A small protein rich in acidic side chains, with aromatic and aliphatic ones scattered among them, poses a problem of balance. A binder gains by covering nonpolar surface, but pays for any charge it strips of water and leaves without a partner. The target here was such a protein, a bacterial HicB family antitoxin from a type II toxin-antitoxin system, and the binder was a nanobody.

Target sequence: MKESARYIKIVEWSDEDESFVGQCPGIIGPCCHGPDEAQVYAELCNIVDEWIEHMKQEGKPLPPPTAGRNVAEKIT

Starting nanobody: EVQLQESGGGLVQAGGSLRLSCAASGSIAGLSSLGWYRQAPGKQREVVAVIYSLGGTYYVDSVKGRFTISRDNAKNTVYLQMNSLKPEDTAVYYCNVRRSGDRENQEWGKGTLVTVSS

The two are predicted to dock like this:
Amino acid sequence: MKESARYIKIVEWSDEDESFVGQCPGIIGPCCHGPDEAQVYAELCNIVDEWIEHMKQEGKPLPPPTAGRNVAEKIT
Amino acid sequence: EVQLQESGGGLVQAGGSLRLSCAASGSIAGLSSLGWYRQAPGKQREVVAVIYSLGGTYYVDSVKGRFTISRDNAKNTVYLQMNSLKPEDTAVYYCNVRRSGDRENQEWGKGTLVTVSS
């Protein structure tokens, strides 16, 4: 299981950008976009993997995990 | 396939500035990330800075506040502005692009040497 799986990934439609926008709270803000929601999610997964790898190479501790079954209760 | 050519390297005294450029043979507007990496003699290649398609950036801690990555999609060029240079910044600097954030879908430039004298 990849460490990136521990972080919630958000893909949502942005009226401002007229596209789907991907971001990962705690890791990186808006970083990728496109017309295909599923493809944006896949790209976001790759970007988060890269960020975690860079942090590990620097010897940095990873941010606290954000994913979980009760995440909807935390977003209001 | 995108071909990359770095320029702007050279010899500079500590405290000085350099601006590296990376010209791409094709459009960079749709690429997942654009980055600069460096390799000092006897060391592994390390990340310096990365810029993502919506403008998010990553910097290694040793260059934060001194280096700025930027892109010009119209010119298909990526830049690295390097200020307050230190001898430990001496390395060959490589441009990198990735189509999906996957390391296997990436292209590297040939590198440009930066030497910072004390």

All structures and binding outcomes described here were computed, and none was measured. Residues are numbered sequentially along each chain, rather than by an antibody scheme.

## Mutant 1: position 103

With arginine 103 changed to lysine in the binder's CDR3, expected binding was on par with the starting design, the best design so far. The swap kept a positive charge on a long, flexible side chain. Neither version had a reliable placement on the target, so there were no contacts to compare.

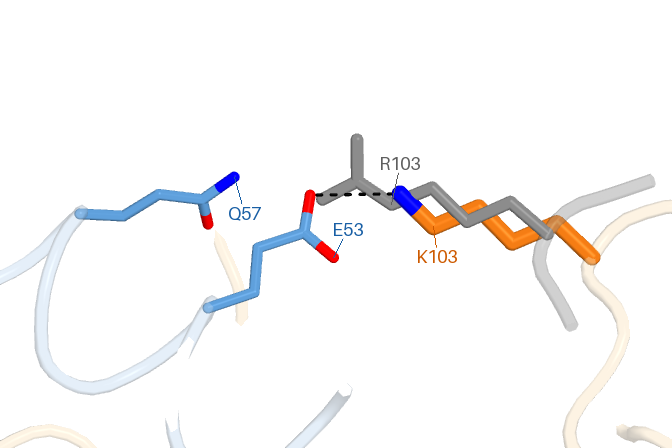
Arginine 103 to lysine near target Glu53 and Gln57, with the old side chain gray, the new one orange and target residues blue. Throughout, dashed lines are the polar contacts of just the one model drawn; the description keeps to bonds found in a majority of the models.

## Mutant 2: position 32

Given serine 32 to phenylalanine in CDR1, the mutant was expected to roughly equal the starting design. An aromatic ring offers far more nonpolar surface than a hydroxyl, but the binder's position remained uncertain.

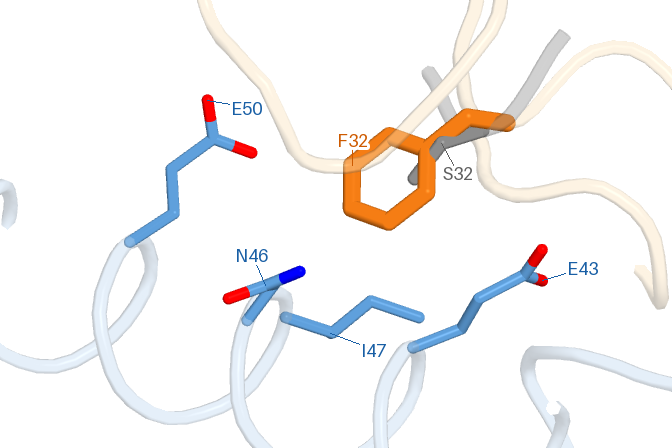
Serine 32 to phenylalanine, with target Glu43, Asn46, Ile47 and Glu50.

## Mutant 3: position 32

Serine 32 to threonine yielded a predicted binder about equivalent to the starting design. This kept the hydroxyl and added a methyl group, again without a settled binding mode.

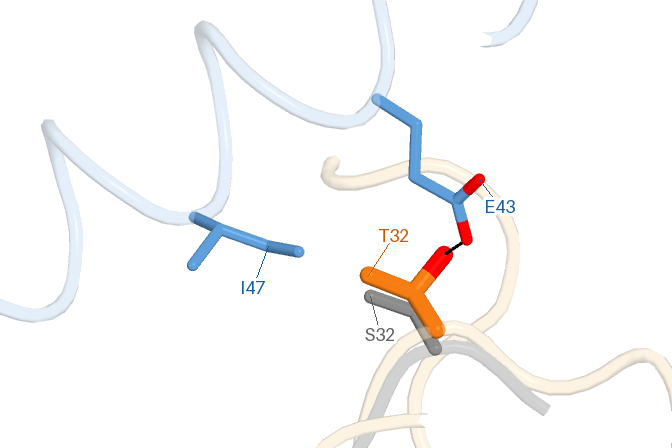
Serine 32 to threonine, with target Glu43 and Ile47.

## Mutant 4: positions 32 and 52

When serine 32 to arginine was combined with tyrosine 52 to asparagine in CDR2, predicted binding deteriorated. The pair added a charge and removed an aromatic ring. With no trustworthy complex before or after, the loss could not be assigned to either mutation.

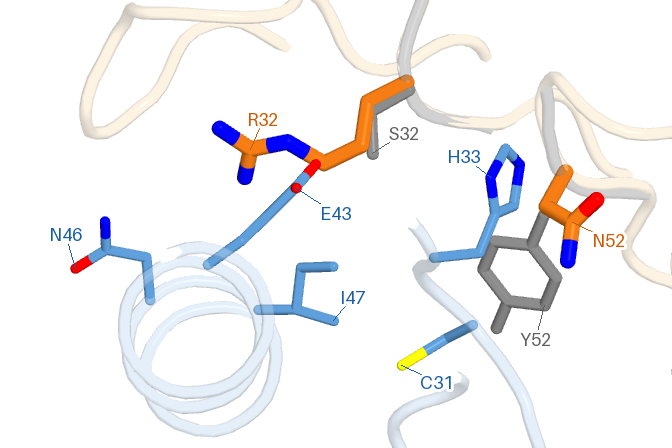
Tyrosine 52 to asparagine and serine 32 to arginine, with the old binder laid onto the new pose near target Cys31, His33, Glu43, Asn46 and Ile47.

## Mutant 5: positions 52 and 102

For tyrosine 52 to lysine together with aspartate 102 to leucine in CDR3, the predicted change in binding was a decrease. The placement was still unresolved. Both weaker mutants had lost Tyr52, which hinted that its ring was useful, though each carried a second mutation.

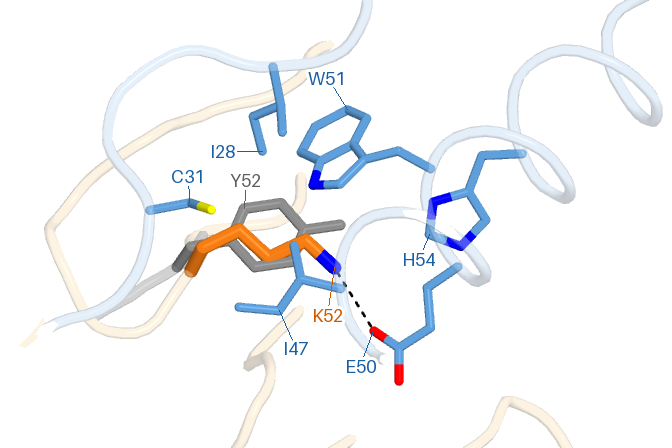
Tyrosine 52 to lysine, with target Ile28, Cys31, Ile47, Glu50, Trp51 and His54.

## Mutant 6: position 103

After arginine 103 to glycine, predicted affinity was about the same as the starting design's. Removing the whole side chain left the binder without a defined site, so the result said little about what an arginine could do in a formed interface.

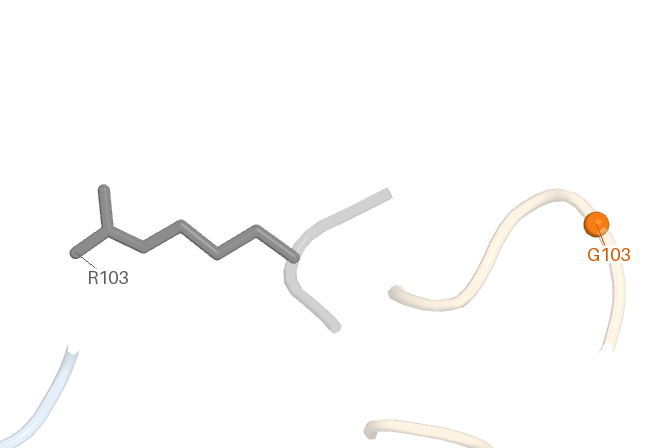
Arginine 103 to glycine, with the old binder laid onto the new pose and no target residue close enough to draw.

## Mutant 7: position 53

For the serine 53 to tyrosine mutant in CDR2, expected binding was level with the starting design. The larger, aromatic side chain brought no dependable contacts to interpret.

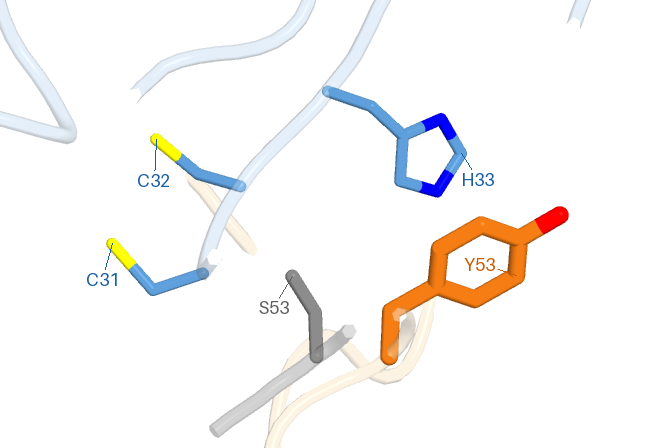
Serine 53 to tyrosine, with target Cys31, Cys32 and His33.

## Mutant 8: position 32

Given serine 32 to asparagine, the binder was expected to do about as well as before. Like the ring and the branched hydroxyl tried here, the amide failed to settle it on the target. The starting design remained the best design so far.

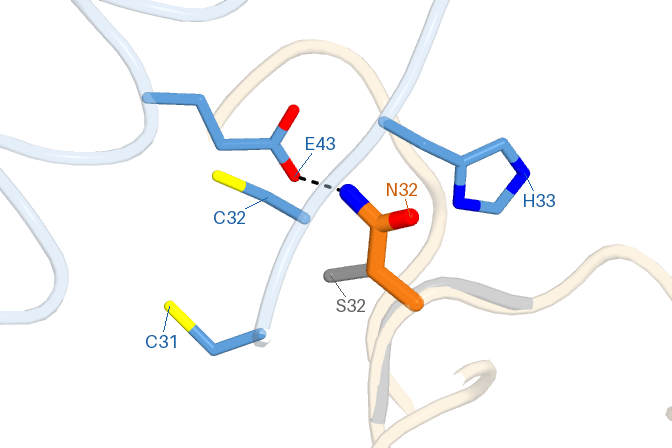
Serine 32 to asparagine, with the old binder laid onto the new pose near target Cys31, Cys32, His33 and Glu43.

## Mutant 9: position 100

Serine 100 to proline in CDR3 yielded a far tighter predicted binder, and the mutation was carried forward. The nanobody now took up a credible position on the target. Pro100 itself only grazed target Glu43, too little to explain the gain. Proline restricts the backbone, so it may have favored a loop shape compatible with docking in this sequence.

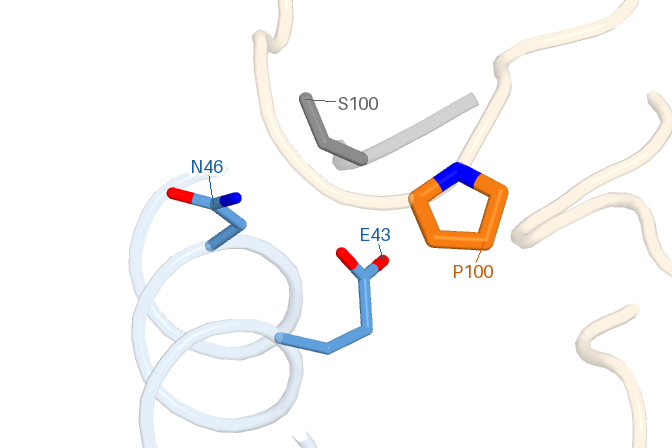
Serine 100 to proline, with target Glu43 and Asn46.

## Mutant 10: position 58

With tyrosine 58 changed to asparagine in CDR2, predicted binding improved, making this the best design so far. Tyr58 had lain against target Trp51, His54 and Met55, with hydrogen bonds to Glu58 and to the backbone of His54 and Met55. Asn58 gave up those bonds and rested against target Ile28 and Trp51.

The whole binder shifted. Its Val47 and Val50 came to pack on target Trp51, and its Tyr52 traded a hydrogen bond to Glu50 for one to Trp51. Binder Ser32 lost its hydrogen bond to Glu43, and binder Tyr37 left His54. The bulky tyrosine, although well connected, had probably kept its neighbors from closing around the tryptophan.

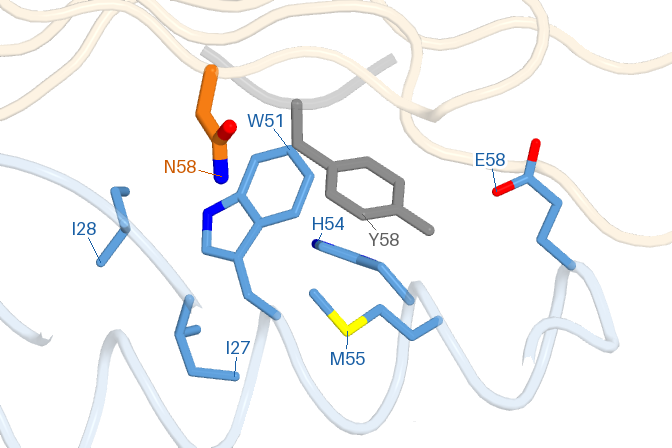
Tyrosine 58 to asparagine, with target Ile27, Ile28, Trp51, His54, Met55 and Glu58.

## Mutant 11: position 56

For glycine 56 to tyrosine in CDR2, the computed change in binding was an increase, and this mutation was also kept. Glycine had only brushed target Pro30. Tyr56 lay along the target loop of Ile28, Gly29 and Pro30 and hydrogen-bonded to the Gly29 backbone. Glycine leaves its backbone accessible and proline presents a nonpolar ring, which plausibly made this stretch a good match for a flat side chain with a polar tip.

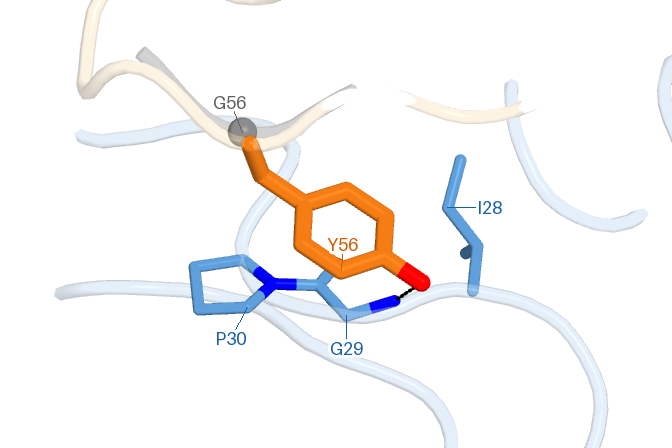
Glycine 56 to tyrosine, with target Ile28, Gly29 and Pro30.

## Mutant 12: position 34

After leucine 34 to threonine in CDR1, modelled affinity was much the same as that of the best design so far. Neither residue made a persistent contact with the target, and Leu34 stayed.

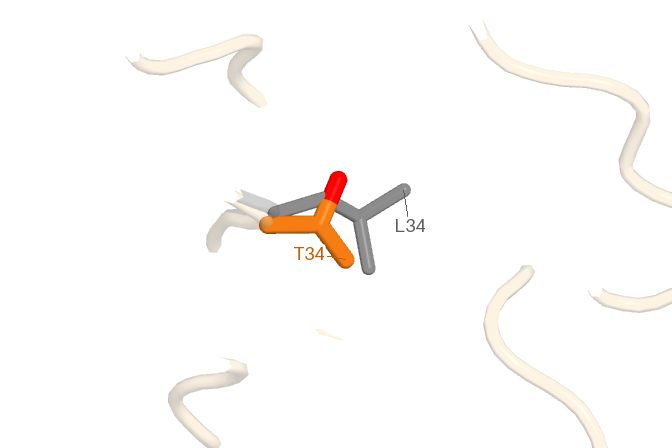
Leucine 34 to threonine, with no target residue close enough to draw.

## Mutant 13: position 104

With glutamate 104 changed to aspartate in CDR3, expected binding was on par with the best design so far. The mutation shortened an acidic side chain that engaged the target in neither form, and it was not kept.

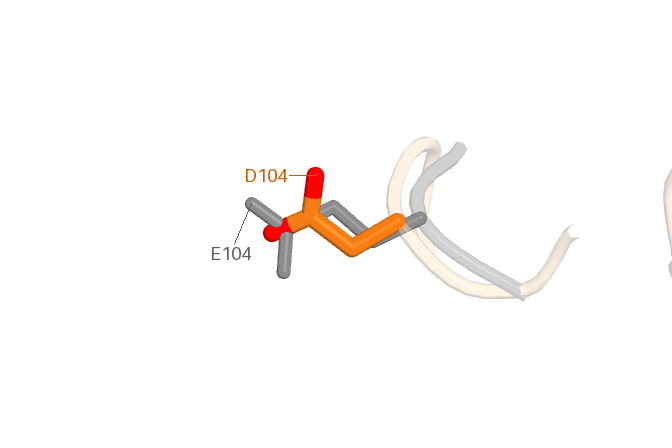
Glutamate 104 to aspartate, with no target residue close enough to draw.

## Mutant 14: positions 53 and 100

Given serine 53 to aspartate and proline 100 back to serine, the mutant was expected to surpass the best design so far, and both mutations were carried forward. Asp53 retained the serine's hydrogen bond to target His33 and added packing against it, a reasonable pairing since histidine can donate a hydrogen bond to a carboxylate.

Pro100 by then had no lasting target contact, and the restored serine lightly touched Glu43. Nearby, binder Arg103 stopped packing on target Asn46 and gained a salt bridge to Glu53. Either mutation could have supplied the gain, but the proline was evidently dispensable in this sequence.

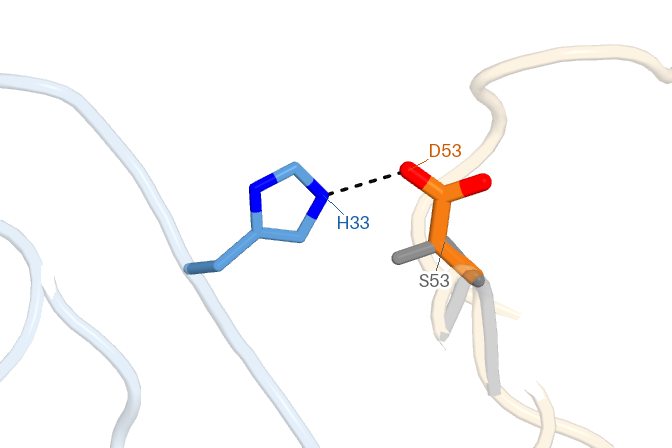
Serine 53 to aspartate, with target His33.

## Mutant 15: position 58

Asparagine 58 to serine yielded a predicted binder roughly equivalent to the best design so far. Serine still packed on target Trp51 but lost Ile28. This fitted the idea that modest size mattered more here than the amide did. Asn58 was retained.

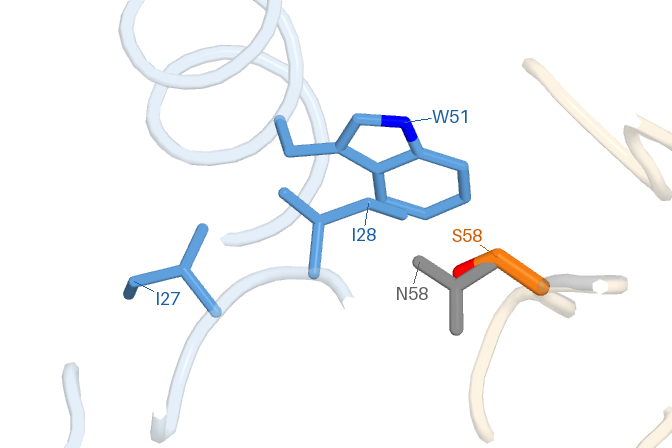
Asparagine 58 to serine, with target Ile27, Ile28 and Trp51.

## Mutant 16: positions 50 and 54

When valine 50 to proline and leucine 54 to arginine were made together in CDR2, predicted binding deteriorated sharply, and the binder no longer had a reliable placement. Val50 had packed on target Trp51, and Leu54 on Asp17, Val21 and His33. Proline may have distorted the strand leading into the loop, while arginine may have suited a partly nonpolar patch poorly despite the nearby aspartate. The two effects could not be separated, and neither mutation was kept.

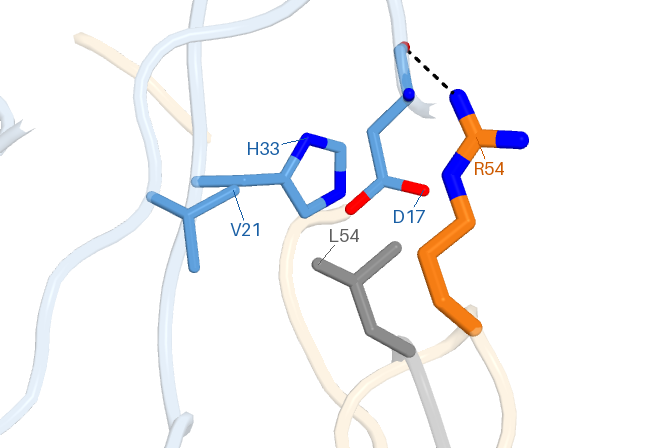
Leucine 54 to arginine, with target Asp17, Val21 and His33.

## Mutant 17: position 102

For aspartate 102 to serine, the predicted change in binding was negligible. Asp102 had only skimmed target Asn46, and serine made no regular contact. Removing a negative charge from this peripheral position brought no evident benefit, so the aspartate stayed.

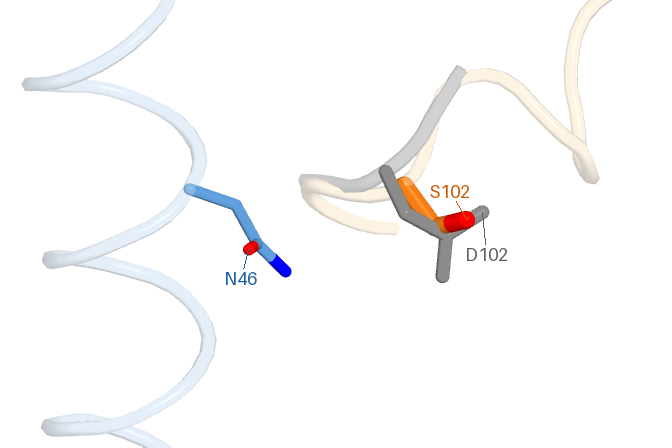
Aspartate 102 to serine, with target Asn46.

## What the predictions favored

The best design overall was mutant 14, which differed from the start by serine 53 to aspartate, glycine 56 to tyrosine and tyrosine 58 to asparagine. It was predicted to bind far better than the starting design, through a confidently modelled interface.

Final nanobody: EVQLQESGGGLVQAGGSLRLSCAASGSIAGLSSLGWYRQAPGKQREVVAVIYDLGYTNYVDSVKGRFTISRDNAKNTVYLQMNSLKPEDTAVYYCNVRRSGDRENQEWGKGTLVTVSS

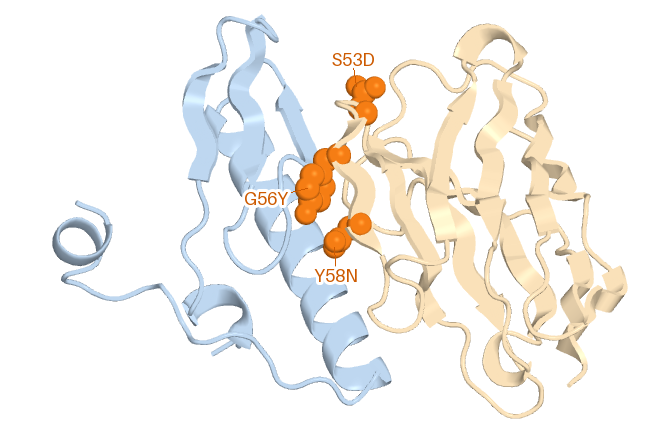
The whole final complex, with the target pale blue, the binder pale orange and the side chains that differ from the start as orange spheres.

The predictions favored a CDR2 fitted closely around target Trp51 and the neighboring loop. Binder Val47 and Val50 supplied compact nonpolar packing on the tryptophan, while Tyr52 hydrogen-bonded to it and covered Ile28, Cys31 and Ile47. Position 58 did best with a small polar side chain, and position 56 with a tyrosine along Ile28 to Pro30. Around target His33, the best design had a hydrogen-bonding aspartate at 53 and a nonpolar leucine at 54.

The acidic target helix was met by binder Arg98, salt-bridged to Glu50, and Arg103, salt-bridged to Glu50 and Glu53. Binder backbone groups added hydrogen bonds to target Glu43, Gln57 and Glu58, although binder Asp61 left a like charge close to Glu58. The mutations at 34, 102 and 104 offered little.

The predictions argued against returning a bulky ring to position 58 and against combining proline at 50 with arginine at 54. More tentatively, since it was only changed alongside other mutations and before the binder had a defined site, they discouraged giving up the tyrosine at 52.